# Mutations at the interface of a minibinder and arsenate reductase

The target is arsenate reductase from Flavobacteriales.

Target sequence: MVNTVFYIKTCDTSRKIIKDFGLIHGFNLREVKSKQITEGELEELAQMAGSFEALFSRRSRAFTQKNLKGQKLTESQLKALILEEYTFLKRPVVVHNNQIFIGSSSKEKEKLSAALKA

Starting binder sequence: QYPVELERTIAFDPGEEIYAYVLVLRLRELGYPIEVELEPDPESLDPNDLELILRIRIFAPDRAAARRVENAIDDLAADEDGYVEYLGRLQ

Backbone model:
Amino acid sequence: MVNTVFYIKTCDTSRKIIKDFGLIHGFNLREVKSKQITEGELEELAQMAGSFEALFSRRSRAFTQKNLKGQKLTESQLKALILEEYTFLKRPVVVHNNQIFIGSSSKEKEKLSAALKA
Amino acid sequence: QYPVELERTIAFDPGEEIYAYVLVLRLRELGYPIEVELEPDPESLDPNDLELILRIRIFAPDRAAARRVENAIDDLAADEDGYVEYLGRLQ
Repeated sequence: MVNTVFYIKTCDTSRKIIKDFGLIHGFNLREVKSKQITEGELEELAQMAGSFEALFSRRSRAFTQKNLKGQKLTESQLKALILEEYTFLKRPVVVHNNQIFIGSSSKEKEKLSAALKA
Repeated sequence: QYPVELERTIAFDPGEEIYAYVLVLRLRELGYPIEVELEPDPESLDPNDLELILRIRIFAPDRAAARRVENAIDDLAADEDGYVEYLGRLQ
């Protein structure tokens, strides 16, 4: 996968990371609300992340409304949910030289910063 | 004294309203000198499924402290496991 940022243009956190780390240069900016993530893209991300669960977000009402609280979802089920509904993908997802960085925690941002300096 | 003032804005997509409300509750429990407001995004396209904006004003003694508070807020906002645990305690 080329260096890519998977994001949503309405997501202030994603836009701030793109700006603060200068990701407009040298990265493909992949907006996933207007064009849903493909199975091929998601499989590559999961391989880098080690699982679909690492990419799965519990933030949306869709998660609560599907009564998934307390359920143990299989990798296959998590993949299907993310392909069905863009809000199940954690954001942002940054791919840099086949390394993946997921979300906006201070620890994850430090890892991204270090990788960009290398 | 808190001469440094920073503003942080976090936007939430339609359908994230519960996550946003719980985040406000969790932020208030941190005890940092911050002010928070959660309000509808005036540019929201669907009046039946509103986008929300969380505005956070951070008050700190210096810029290093302000950055540490900002990072703590970002960590809390990213902590979905903590969100699920917190939501379970509210019931």

All structures and effects described here come from computational predictions of the complex, not from measurement.

## The target's arginine-rich face

The first step combines G15->D in a binder loop, N71->D in helix 2 and E80->D in helix 3, and is predicted to weaken binding sharply. In the parent sequence, G15 hydrogen-bonds backbone to backbone with target R61, N71 rests against target S106, and E80 engages target S57, R58 and R59. The variant has no reliable placement on the target. Aspartate may be too short to replace E80, but the three effects cannot be separated.

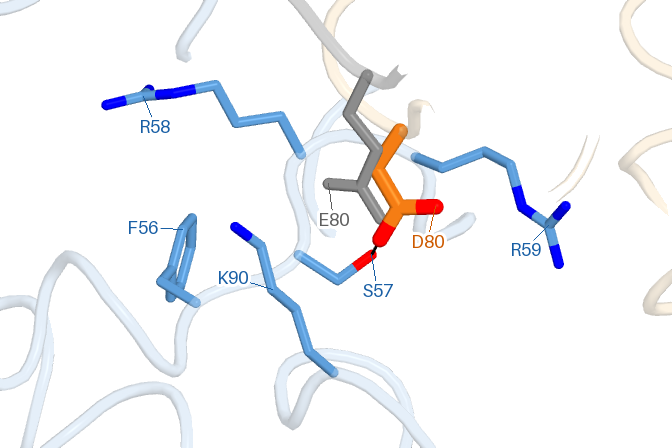
E80->D beside target S57, R58 and R59, with the old side chain gray, the new one orange and target residues blue. These views use one predicted model apiece and draw its polar contacts as dashes; some don't hold up in repeat predictions, and the text doesn't count them.

With E16->N alone, in the loop before helix 1, predicted affinity decreases. Glutamate lies against target R59 and forms a salt bridge with target R91, whereas asparagine only hydrogen-bonds to the R59 backbone. A shorter, neutral side chain probably serves these arginines less well.

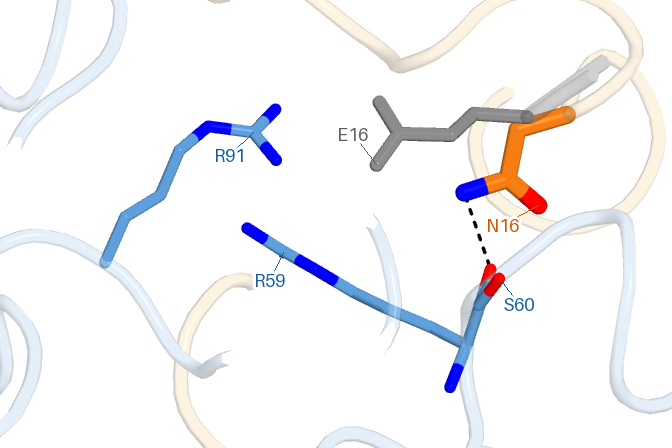
E16->N beside target R59, S60 and R91.

L87->Y, in helix 3, is predicted to strengthen binding. Leucine makes no lasting contact, but the larger ring reaches target T64, plausibly burying more surface. Binder D81 also gains a salt bridge with target R58. This variant becomes the parent sequence.

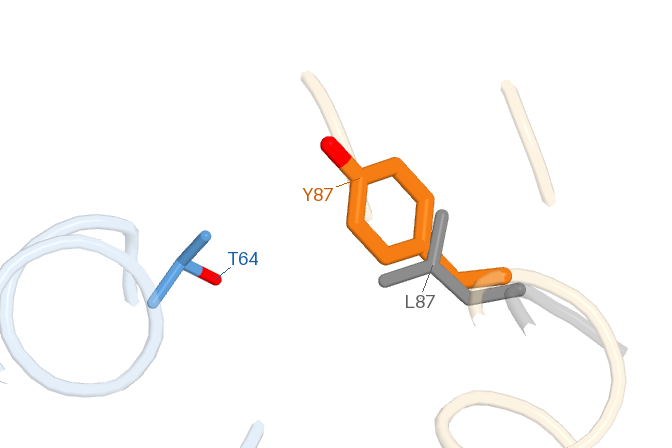
L87->Y beside target T64.

A variant with R8->L in strand 1, D75->E and E80->V is expected to be a much weaker binder, and its position on the target is uncertain. In the parent sequence, R8 touches target K16, D75 in helix 2 hydrogen-bonds to target S106, and E80 pairs with target R59. Valine cannot supply that charge, though the other mutations may also contribute.

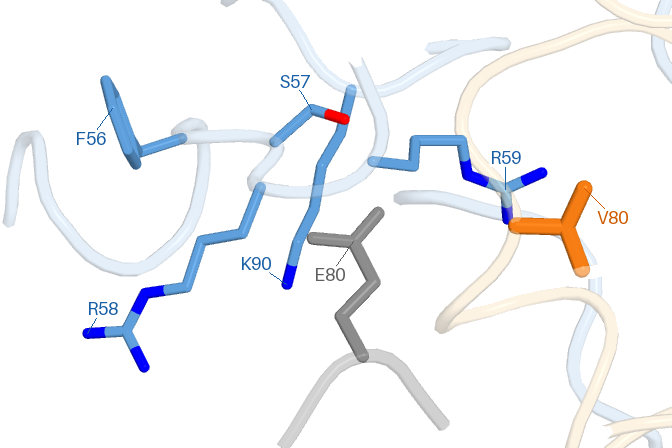
E80->V, overlaid on the earlier pose, with target S57, R58 and R59.

E16->D is predicted to weaken binding. Aspartate forms salt bridges with target R59 and R91 but no longer packs on R59. Binder Y83 now touches that arginine, while binder A77 loses its backbone hydrogen bond to it and E80 its salt bridge. Charge alone appears insufficient, and glutamate's length probably matters too.

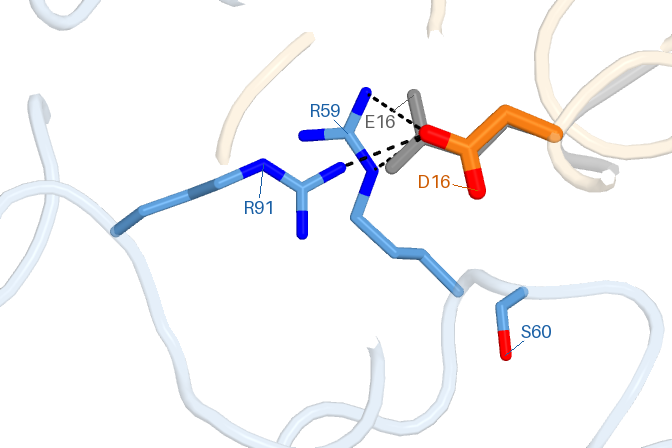
E16->D beside target R59, S60 and R91.

## The binder's helices and adjoining loops

Predicted affinity falls steeply when D13->M, A78->Y and D81->Q are combined, and no dependable complex emerges. Loop residue D13 had bonded to target T10 and R91, A78 in helix 2 sat against target S105, and D81 paired with target R58. Removing acids from a basic surface could be responsible, as could crowding by tyrosine.

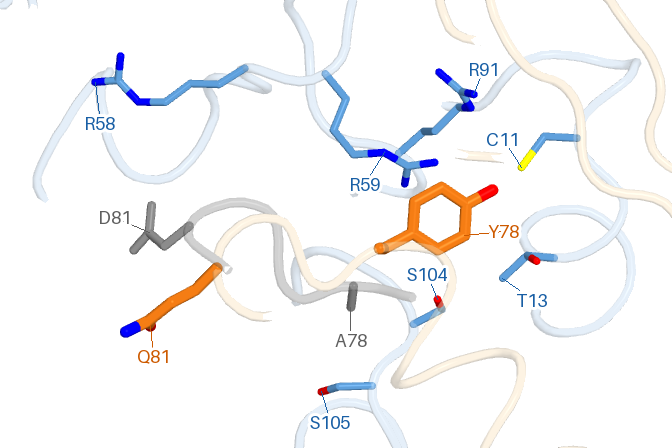
A78->Y and D81->Q with target R58, R59, S104 and S105.

On its own, E17->P in helix 1 is predicted to weaken binding greatly. It removes the acid that pairs with target R61, and the binder no longer docks convincingly. That salt bridge is probably important, although proline may also distort the local backbone.

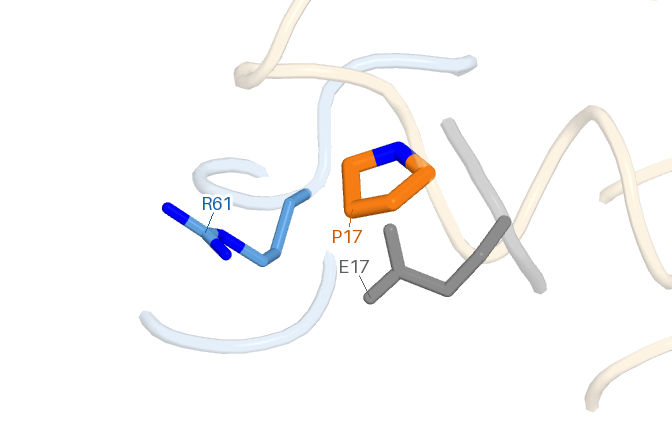
E17->P beside target R61.

The next step brings together A11->G in strand 1 and the loop mutations G15->Q, D49->H and L50->P, and predicted affinity increases. Q15 retains the backbone hydrogen bond to target R61 and adds packing on target T87. Binder D13 trades target R91 for K33 and Y86. G11 only grazes target D12, H49 gives up the salt bridge to R61, and position 50 remains out of contact. Glutamine's added surface may help, but its effect is not isolated. All four mutations carry forward.

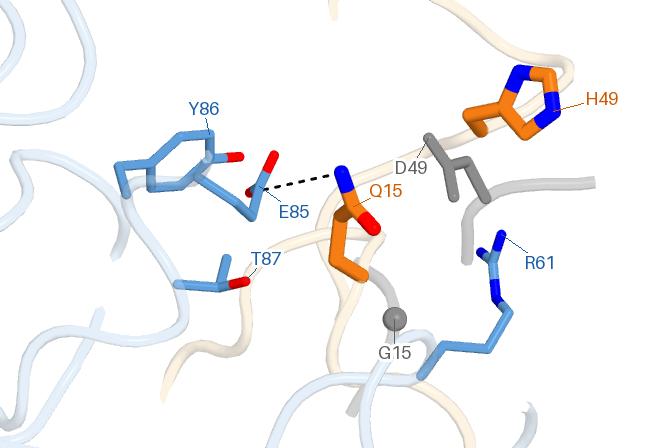
G15->Q and D49->H with target R61, E85, Y86 and T87.

E70->F, Y83->L and Y87->L together are expected to give a far weaker binder, with no settled binding mode. E70, in helix 2, has no persistent contact, while both helix 3 tyrosines meet target T64, Y83 through a hydrogen bond. Leucine at 87 already fared worse than tyrosine, but it allowed docking, so the other mutations probably add to the loss.

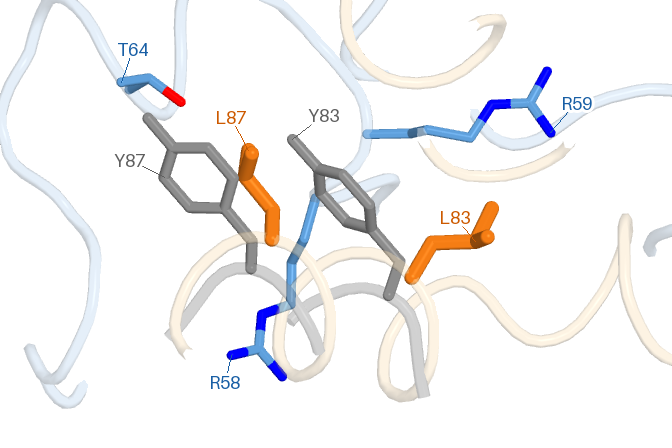
Y83->L and Y87->L with target R58, R59 and T64.

A large drop in predicted affinity follows E17->R, E51->Q, E80->K and V84->I, leaving the complex unresolved. In the parent sequence, E17 and E80 pair with target R61 and R59, loop residue E51 touches target T10, and V84 lies against target R58 and K69. Repulsion is a likely contributor, since positive side chains now replace both arginine partners.

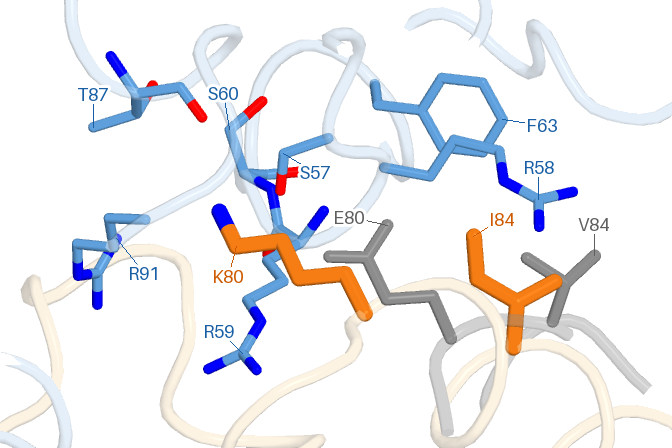
E80->K and V84->I, overlaid on the earlier pose, with target R58, R59 and F63.

## Strand 1 and the flanks of the interface

The single mutation R8->W is predicted to weaken binding severely, and the variant finds no credible pose. Arginine's modest contact with target K16 does not explain so large an effect. A bulky ring may fit poorly here or disturb the binder's strand.

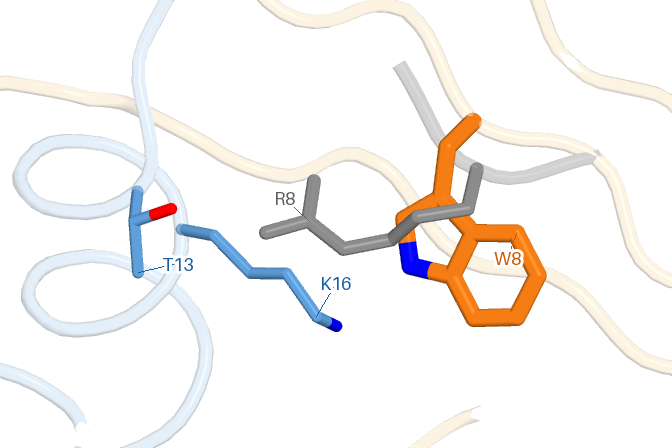
R8->W, overlaid on the earlier pose, with target T13 and K16.

Combining P61->E in a binder loop with N71->D and V84->L is predicted to strengthen binding. Position 61 stays clear of the target, and D71 packs on target S106, which asparagine only brushed. L84 keeps target R58 and exchanges K69 for F63, a plausible hydrophobic gain, though no mutation can be credited alone. Binder T9 gains a hydrogen bond to target D12, and binder I18 leaves target T64. The three mutations enter the parent sequence, showing that N71->D, also present in the first step, can be tolerated.

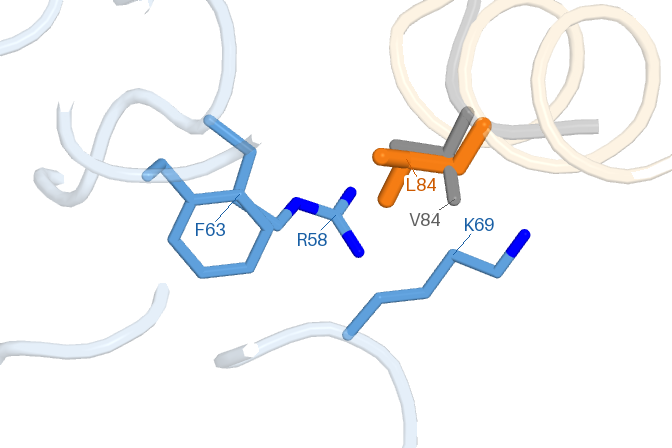
V84->L beside target R58, F63 and K69.

With R8->V, E17->Y and L84->R, the design is expected to be a much weaker binder and cannot be placed reliably. The mutations remove R8 from beside target K16, eliminate the salt bridge to target R61, and put a positive charge where leucine met target R58 and F63. Any of these could contribute.

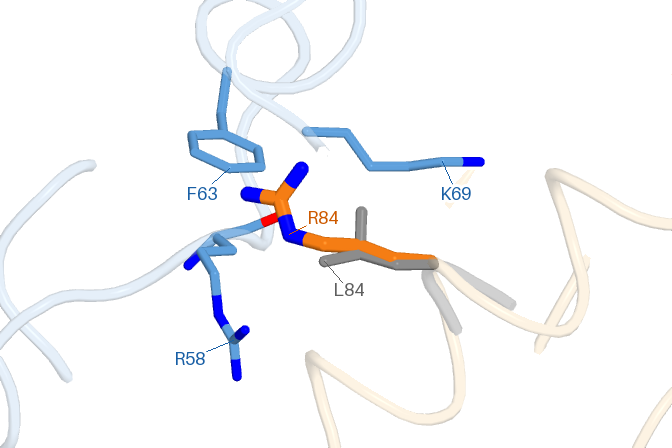
L84->R, overlaid on the earlier pose, with target R58, F63 and K69.

## Helix 1 and the nearby loops

Predicted affinity decreases with Q15->E, I34->V, E51->F and D81->E. E15 keeps its contacts with target R61 and T87 but lacks glutamine's hydrogen bonds to target E85 and Y86. F51 still touches target T10 but cannot hydrogen-bond to it. Positions 34, in strand 2, and 81 make no regular contact before or after. The lost polar bonds, and an acid near E85, may account for the decline.

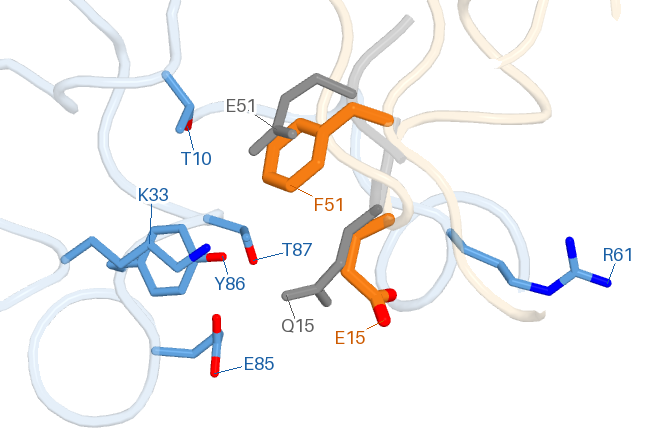
Q15->E and E51->F with target T10, E85, Y86 and T87.

V24->A, in helix 1, is predicted to strengthen binding and is retained. Neither side chain contacts the target. Binder T9 gains a hydrogen bond to target K16, while R8 leaves K16 and E80 loses its hydrogen bond to target S57. These changes do not clearly explain the gain, which may arise from repacking within the binder.

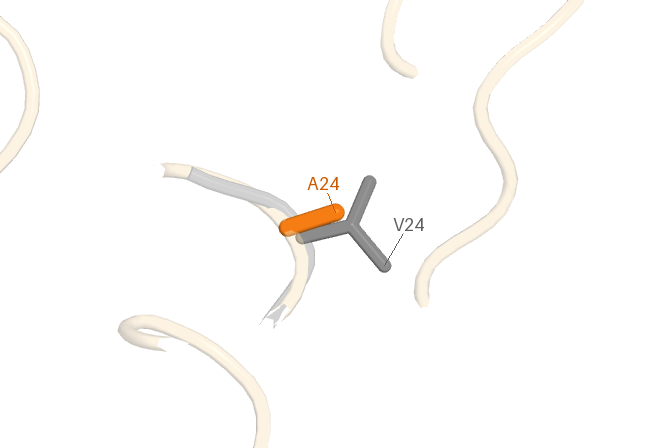
V24->A, with no target residue close enough to be drawn.

P14->G, E16->I, E51->A and Y83->I together are predicted to weaken binding substantially. The binder shifts on the target. G14 still hydrogen-bonds to target R61 through its backbone, and I16 meets the target R59 backbone and R61 but loses the R91 salt bridge. A51 gives up target T10 and K33, and I83 gives up target T64. The combined loss of polar anchors is a likely cause.

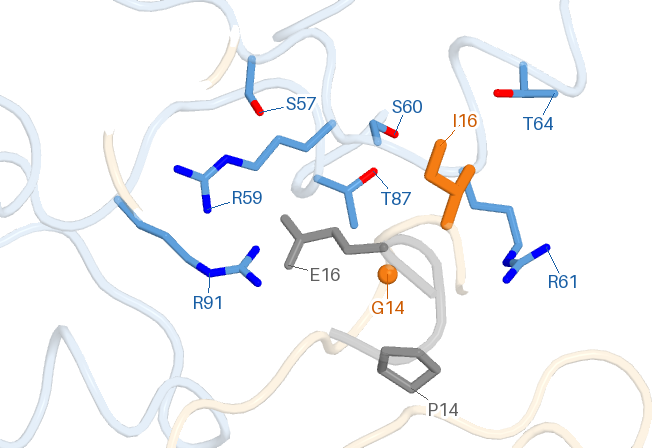
E16->I and P14->G with target R59, R61 and R91.

## What the target asks of a binder

The best design is the parent sequence after V24->A, which also carries A11->G, G15->Q, D49->H, L50->P, P61->E, N71->D, V84->L and L87->Y. It is expected to be a much stronger binder than the starting design, and its interface is predicted with confidence.

Final binder sequence: QYPVELERTIGFDPQEEIYAYVLALRLRELGYPIEVELEPDPESLDPNHPELILRIRIFAEDRAAARRVEDAIDDLAADEDGYLEYYGRLQ

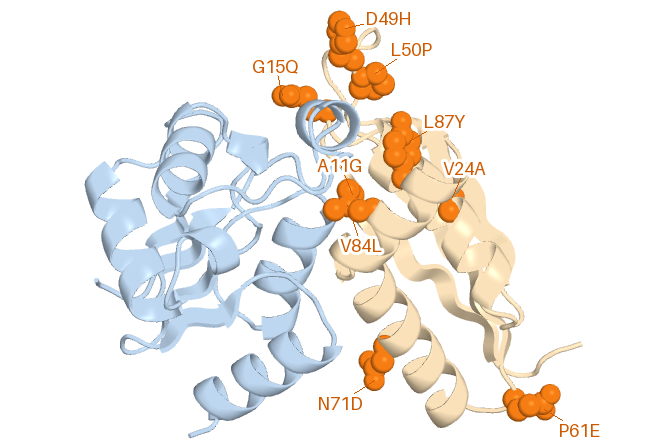
The final complex, with the target pale blue, the binder pale orange and side chains that differ from the start as orange spheres.

The predictions favor glutamates at binder positions 16, 17 and 80, facing target R91, R61 and R59 respectively. The evidence is clearest at 16, where even aspartate falls short, and weaker at 80, which never changes alone. Binder D74 and E51 pair with target K109 and K33, and D75 hydrogen-bonds to target S106.

Around these charges, the models favor tyrosine at binder position 87 against target T64. With support only from combined mutations, they also favor tyrosine at 83 beside it, leucine at 84 against target F63, and glutamine at 15, whose backbone bonds to target R61.

The predictions argue against shortening, neutralizing or reversing the three central glutamates, and against replacing the tyrosines with aliphatic residues. They also favor keeping binder R8: although it lies near the like charge of target K109, every variant that replaces it loses a reliable pose.